Side-chain swaps in a minibinder against an Actinomycetota polyketide cyclase

The target is a polyketide cyclase from Actinomycetota.

Target sequence: MSPNDRNAHSASIEVAVPAERAFAFMADGMKQNHWALGSQDRKALGDNLFVGQSSFDGSDLYVKIDSYPDLLLVDYSIGETPESVSPAVEARIRRGSWLGRGDDVSVITLTLWRWPFADQDEWEMHYHLWKTEMHLIKGAIERGL

Starting binder sequence: SEEELREEARKKFEEMVGSAKEARKALLVQVKILRERAQEIIVEIKEELKKDPNDEDLKDELEYYSDADLDLEIIIEKLEKM

This is the structural model for those sequences.
Amino acid sequence: MSPNDRNAHSASIEVAVPAERAFAFMADGMKQNHWALGSQDRKALGDNLFVGQSSFDGSDLYVKIDSYPDLLLVDYSIGETPESVSPAVEARIRRGSWLGRGDDVSVITLTLWRWPFADQDEWEMHYHLWKTEMHLIKGAIERGL
Amino acid sequence: SEEELREEARKKFEEMVGSAKEARKALLVQVKILRERAQEIIVEIKEELKKDPNDEDLKDELEYYSDADLDLEIIIEKLEKM
Repeated sequence: MSPNDRNAHSASIEVAVPAERAFAFMADGMKQNHWALGSQDRKALGDNLFVGQSSFDGSDLYVKIDSYPDLLLVDYSIGETPESVSPAVEARIRRGSWLGRGDDVSVITLTLWRWPFADQDEWEMHYHLWKTEMHLIKGAIERGL
Repeated sequence: SEEELREEARKKFEEMVGSAKEARKALLVQVKILRERAQEIIVEIKEELKKDPNDEDLKDELEYYSDADLDLEIIIEKLEKM
């Protein structure tokens, strides 16, 4: 995937855990404190809603999480207020056995859709942040965090 | 340890919350700490590879952390321009 894809940043990693454990990690919004670089200090507000502080301006950034265990899919809706979140991110997990590798591994693909009128320099920086976050996700999962 | 360094970086970010300039400065500190840790890990992997040059797991780990180091370098450069 090119760092200049105008529609999305998407990356995948292999993690040395079964798909159900990778899914549980990604579906738990508090686990984002181990890996998310775009916001910090995430706190749970109930109803799968979380708030953190934007790494870019310090303002509140809200995340609502909808998870689908039968699909191994997690949707993240993001916004500046709890009333204005909209779909922006998804994580899709595939079993290692689907890939011929056995069920003690799995693959996570994480996609960020480009927000309207995004600054091109910020969009390009977010590609590298996204890649770094995938490294942090892998490390956190494999350490049992 | 890496976990102790990440926790320290997180706390420093919390202390600096309040303005966009301060928030970006805290992120820069955080990513610099992550890069230093990645570089330390790369050195460790290279030393282990001297002992076992054909270890495919170590080669994969080296590529993994080298990619992380490159991404972190690019982030740092972009943040310093802001």

All structures and effects on binding described here come from computational prediction, not from experiment.

The first design carries I75S. In the binder's second helix, I75 rests against H128 and L129 of a target helix. Binding is predicted to be severely impaired. No reliable bound arrangement emerges, probably because a small, polar serine cannot replace the nonpolar bulk of isoleucine. The starting sequence is retained.

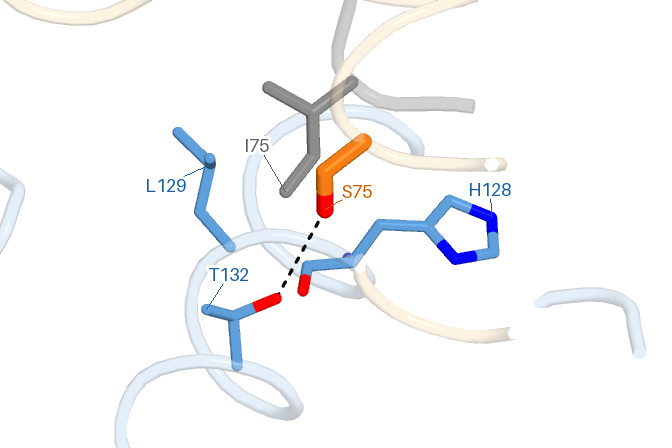
The I75S swap beside target H128, L129 and T132, with the old side chain gray, the new one orange and target residues blue. Only one of the repeated predictions is pictured each time, with dashes for its possible hydrogen bonds; the text goes by what most predictions agree on, which may be fewer bonds.

E3Y/R6I alters the beginning of the binder's first helix. E3 forms a salt bridge with target R143 and contacts L145, while R6 hydrogen-bonds to the backbone of target N33 and H34 and lies against H34 and W35. Predicted binding moves downward, and the pair is set aside. Neither new residue holds a steady contact, and binder R10 loses its salt bridge to target D41. Lost polar anchoring may be responsible, though the two swaps cannot be separated.

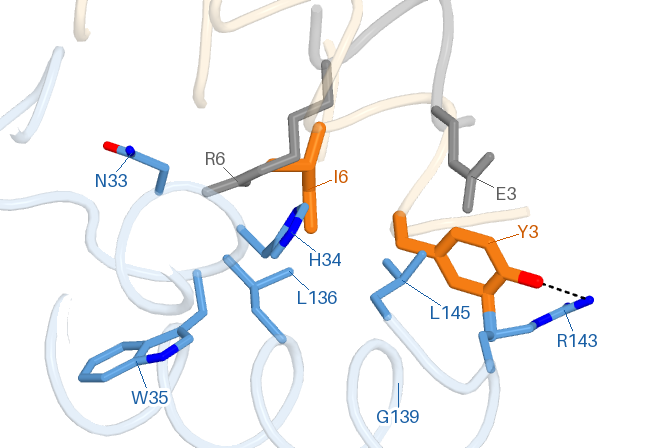
E3Y/R6I with target N33, H34, W35, R143 and L145.

L27E replaces a first-helix leucine that sits against the target loop residues S55 and F56. In the prediction, this mutant looks like a long step backward. The complex cannot be modelled with confidence, plausibly because a carboxylate is costly to bury beside a phenyl ring. L27 stays.

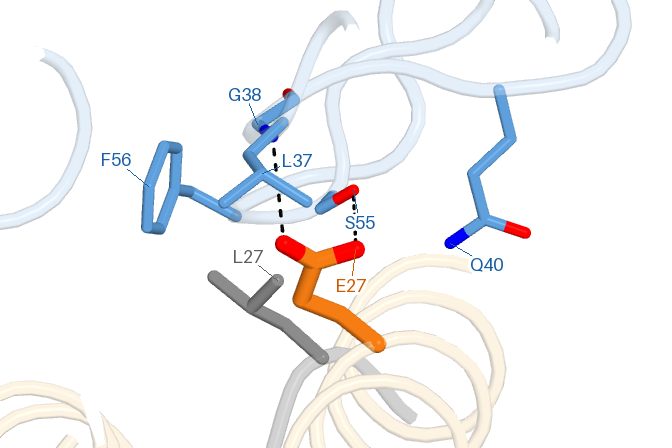
L27E near target L37, Q40, S55 and F56.

E3Q removes the charge from the binder residue that pairs with target R143 and touches L145. Modelled binding is essentially preserved. Q3 finds no steady partner, and the bridge from binder R10 to target D41 again disappears. These salt bridges thus seem dispensable, which hints that R6I contributed to the earlier decline. The starting sequence remains the best design so far.

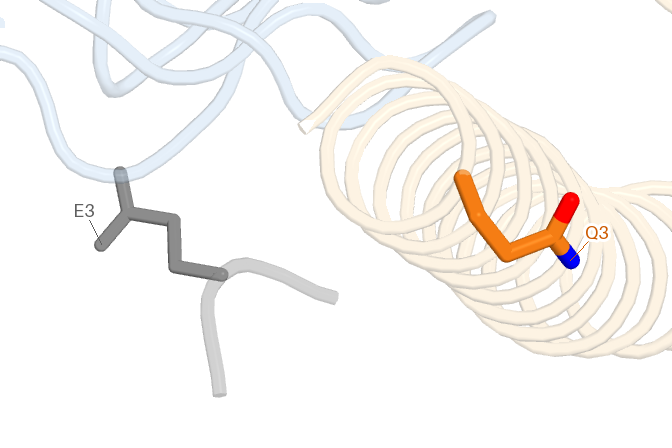
E3Q, with the old binder laid onto the new pose and no target residue near enough to draw.

Y64Q changes a second-helix tyrosine that hydrogen-bonds to target H135, including its backbone, and leans on H135 and K138. Predicted binding shows no clear movement, and the swap is not adopted. Glutamine keeps the packing but loses the hydrogen bonds, so the aromatic ring appears unnecessary. Elsewhere, binder S19 gains a hydrogen bond to the backbone of target D57, while binder R6 lets go of target H34.

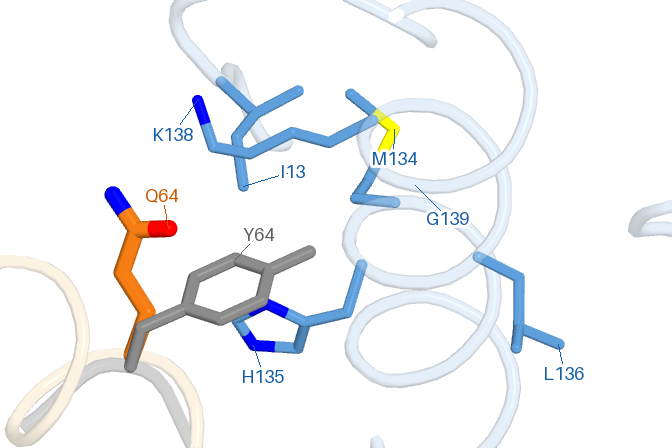
Y64Q with target H135, K138 and their neighbors.

A23D/L72M makes a swap in each binder helix, where A23 contacts target D57 and L72 contacts target T132. The mutant looks like a major predicted setback and is discarded. It yields no dependable pose. An aspartate facing D57 could be repelled, and methionine might fit less well than leucine, but either swap could be the cause.

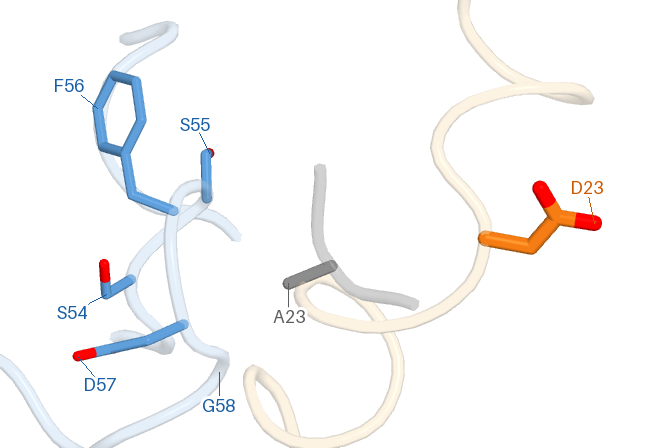
A23D near target S55, F56 and D57, with the variant laid onto the earlier design's pose.

S19R lengthens a first-helix residue that only grazes target D57. Binding is predicted to improve, making this the best design so far. Arginine merely brushes target D57 and G58, but binder A23 now meets target S55 and binder Q30 meets target L37, while binder E3 and R6 lose some contacts. Positive charge near the acidic D57 may help seat the helix, although no salt bridge appears.

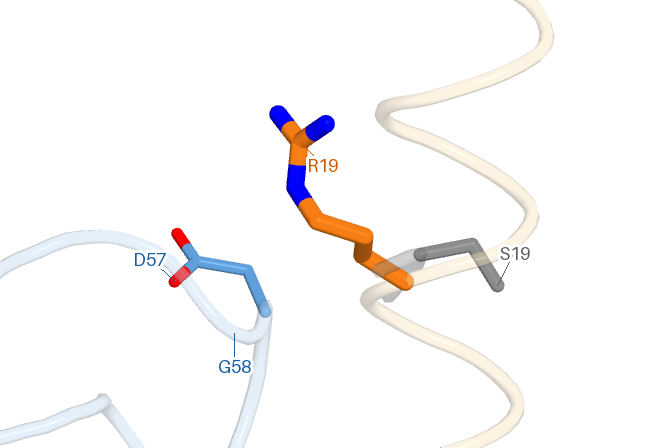
S19R beside target D57 and G58.

On this background, I75V shortens the binder isoleucine lying against target H128 and L129. The predicted trend is downward, so isoleucine stays. Valine reaches the same residues, and binder L27 adds a contact with target L37, so the contacts alone do not explain the decline. A side chain one carbon smaller may fill the space less snugly.

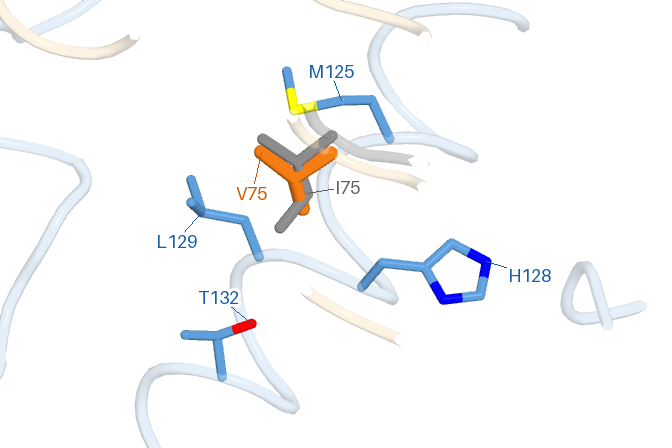
I75V with target M125, H128, L129 and T132.

R19H/I75Y changes the binder arginine skimming target D57 and G58 together with the isoleucine against target H128 and L129. The model makes this look like a large step backward, and neither swap is kept. No trustworthy complex results. Tyrosine may be too bulky for its site, but histidine also gives up most of the positive charge at position 19, so the cause is uncertain.

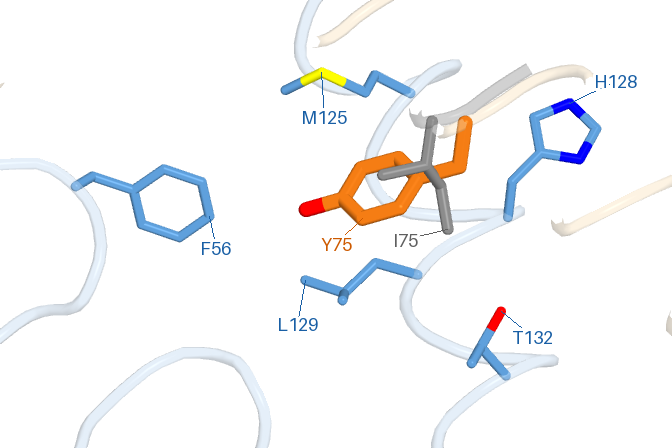
I75Y among target F56, M125, H128, L129 and T132.

A20R replaces a first-helix alanine in contact with target D57. Binding is expected to be preserved, and the best design so far is unchanged. Arginine lies against D57 without forming a salt bridge, and binder M82 picks up target M125. The position seems to have room for a long side chain, but another positive charge here brings no evident benefit.

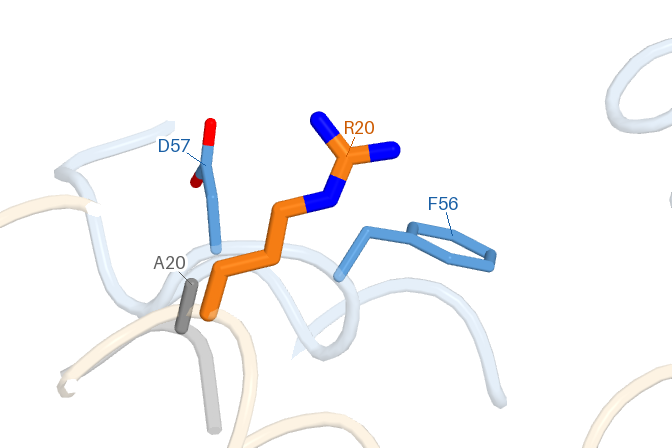
A20R beside target F56 and D57.

D71A removes a second-helix carboxylate that hydrogen-bonds to target H128 and forms a salt bridge with target K131. Computed binding shifts downward, and D71 is retained. Alanine makes only glancing contact with target H128, K131 and T132. The aspartate probably matters because it complements the histidine and lysine in a way that a methyl group cannot.

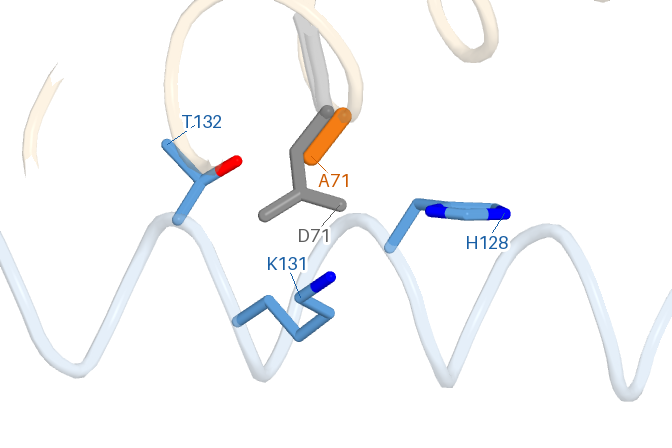
D71A with target H128, K131 and T132.

A68V enlarges a second-helix alanine that touches target H135. This mutant looks like an improvement in the model and joins S19R in the best design so far. Valine keeps the contact, while binder Y65 also settles against H135 and binder M82 against target M125. The added nonpolar bulk may fill spare room between the binder and target helices.

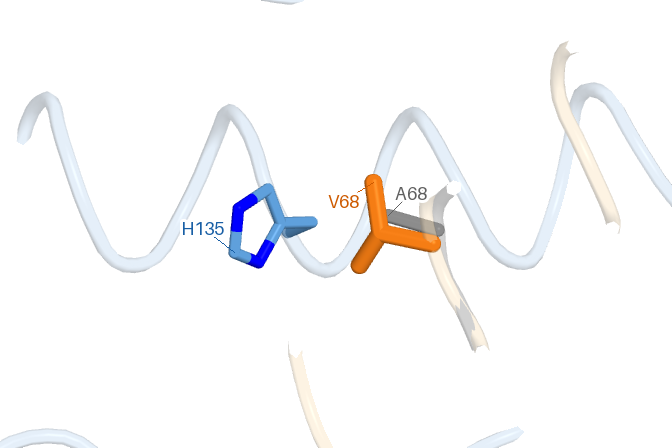
A68V beside target H135.

The next design carries E3D/Y64S. Binder E3 by now has no steady partner, whereas Y64 lies against target I13 and H135 and hydrogen-bonds to the latter. Predicted binding is improved, and both swaps are carried forward. D3 remains unengaged, and S64 keeps a hydrogen bond to H135. Binder Y65 gains one to the same histidine, binder D67 pairs with target K131, and binder L27 trades target F56 for M125, although binder V68 leaves H135. A smaller residue at 64 may let the helix reseat, but neither swap is tested alone.

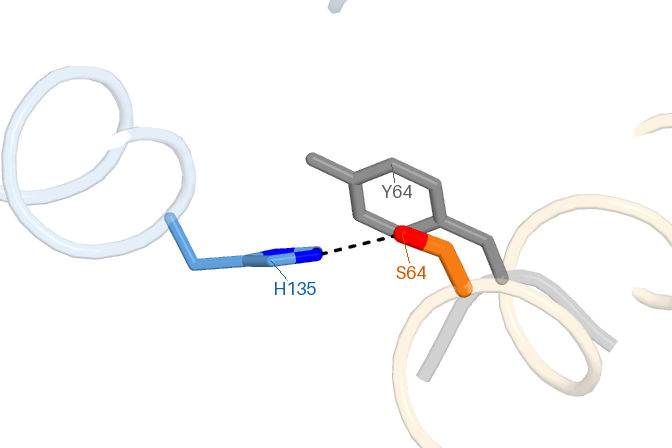
Y64S beside target H135, with the old binder laid onto the new pose.

E22A/M82Q changes a first-helix glutamate with no steady target contact and the binder's terminal methionine, which just reaches target F56 and D121. There is no clear direction to the predicted effect, and the pair is not kept. A22 stays unengaged and Q82 only brushes D121, suggesting that both positions are peripheral. Binder R24 gains a salt bridge to D121 while binder L27 loses target M125, with no net benefit.

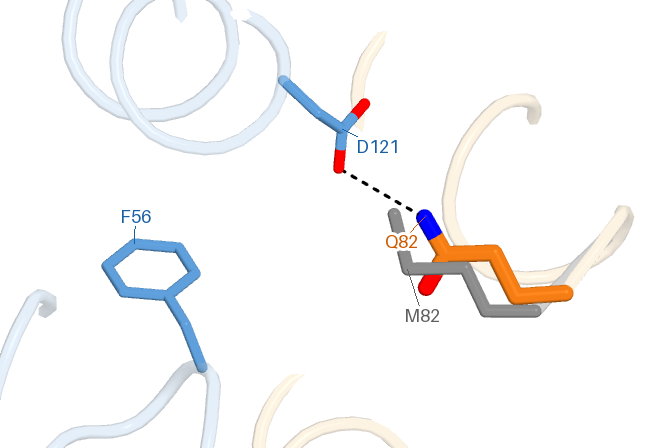
M82Q near target F56 and D121.

K81R exchanges one basic residue for another at the end of the binder's second helix, where lysine has no lasting target contact. By prediction, the mutant looks like a wash and is left aside. Arginine also finds no partner, as might be expected for a conservative swap outside the interface.

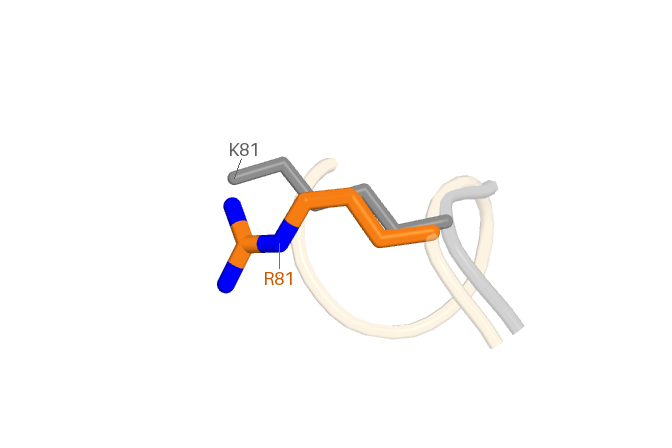
K81R, with no target residue close enough to be shown.

I75V/K81R combines two earlier swaps on the current background, where binder I75 rests on target M125 and K81 is unengaged. Modelled binding is preserved, and the best design so far stands. V75 contacts target H128 and L129, and R81 remains free. Binder K78 and L79 now meet target M125 as binder L27 leaves it. Such repacking may offset the smaller side chain, so the cost of valine seems to depend on its surroundings.

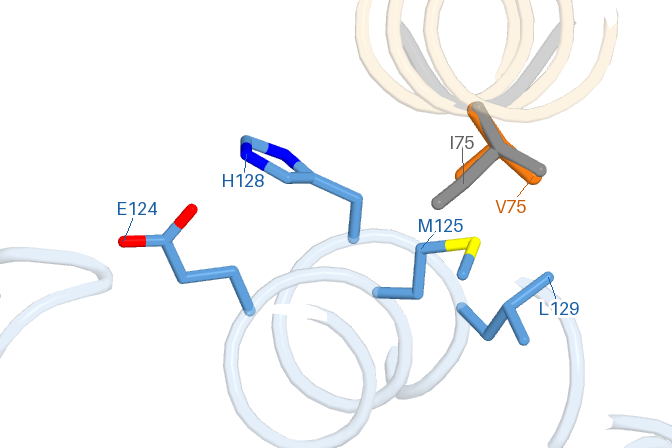
I75V with target E124, M125, H128 and L129.

E14R/A23K places two basic residues in the binder's first helix, where E14 has no steady contact and A23 sits against target S55. The predicted direction is downward, and both are dropped. R14 remains unengaged, while K23 spreads over target F56, D57 and G58. Hydrogen bonds from binder Q30 to target Q40 and from binder Y65 to target H135 are lost. Lysine may push the helix out of position, though E14R could also contribute.

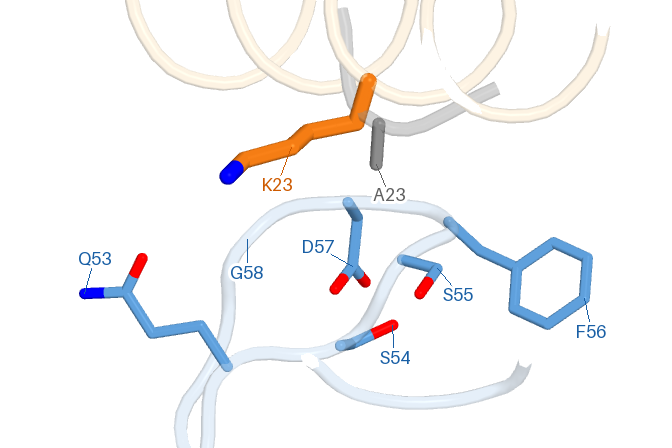
A23K along target residues Q53 to G58.

K78W replaces a second-helix lysine that forms a salt bridge with target E124. The mutant looks like a step backward in predicted binding and is not adopted. Tryptophan lies against target F56, E122 and M125, but the salt bridge is gone and binder L27 loses M125. The ring's packing apparently fails to make up for a complementary charge on this acidic stretch.

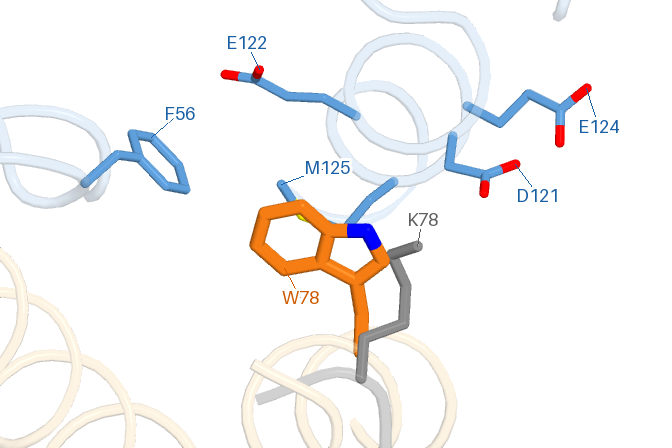
K78W with target F56, E122, E124 and M125.

The best design overall carries E3D/S19R/Y64S/A68V. It is predicted to bind far better than the starting sequence, with a confidently modelled interface.

Final binder sequence: SEDELREEARKKFEEMVGRAKEARKALLVQVKILRERAQEIIVEIKEELKKDPNDEDLKDELESYSDVDLDLEIIIEKLEKM

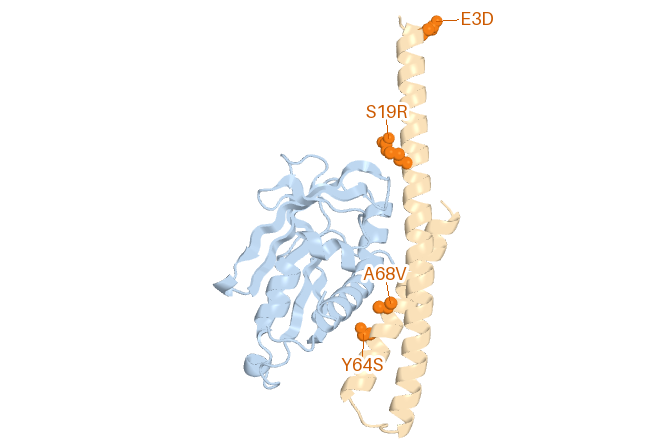
The final complex, with the target pale blue, the binder pale orange and side chains that differ from the start as orange spheres.

The predictions favor a binder with a closely fitted nonpolar center. Binder L27 lies against target S55, M125 and L129, and I75 against M125, supported by L34 on target L37 and L136, L72 on T132 and I74 on H128. Leucine suits position 27, isoleucine is the safest choice at 75, and valine is preferred to alanine at 68, near target K131 and T132.

Around this center, the modelled interface favors matched polar groups: binder D71 for target H128, D67 for K131, K78 for E124, and S64 and Y65 for H135. On the first helix, Q30 hydrogen-bonds to target Q40 and R24 to the backbone of F56, while arginine is favored over serine at 19, near target D57. Several of these residues, including R24, Q30, L34 and D67, are never varied, so their roles rest on the structure alone.

The predictions argue against a negative charge at binder position 27, a small polar residue at 75, and removal of the charges at 71 and 78. Aromatic bulk at 75 and charged replacements for A23 are also suspect, although they appear only in paired swaps. Positions 3, 20, 22, 81 and 82 seem to tolerate change, with little predicted gain traceable to them.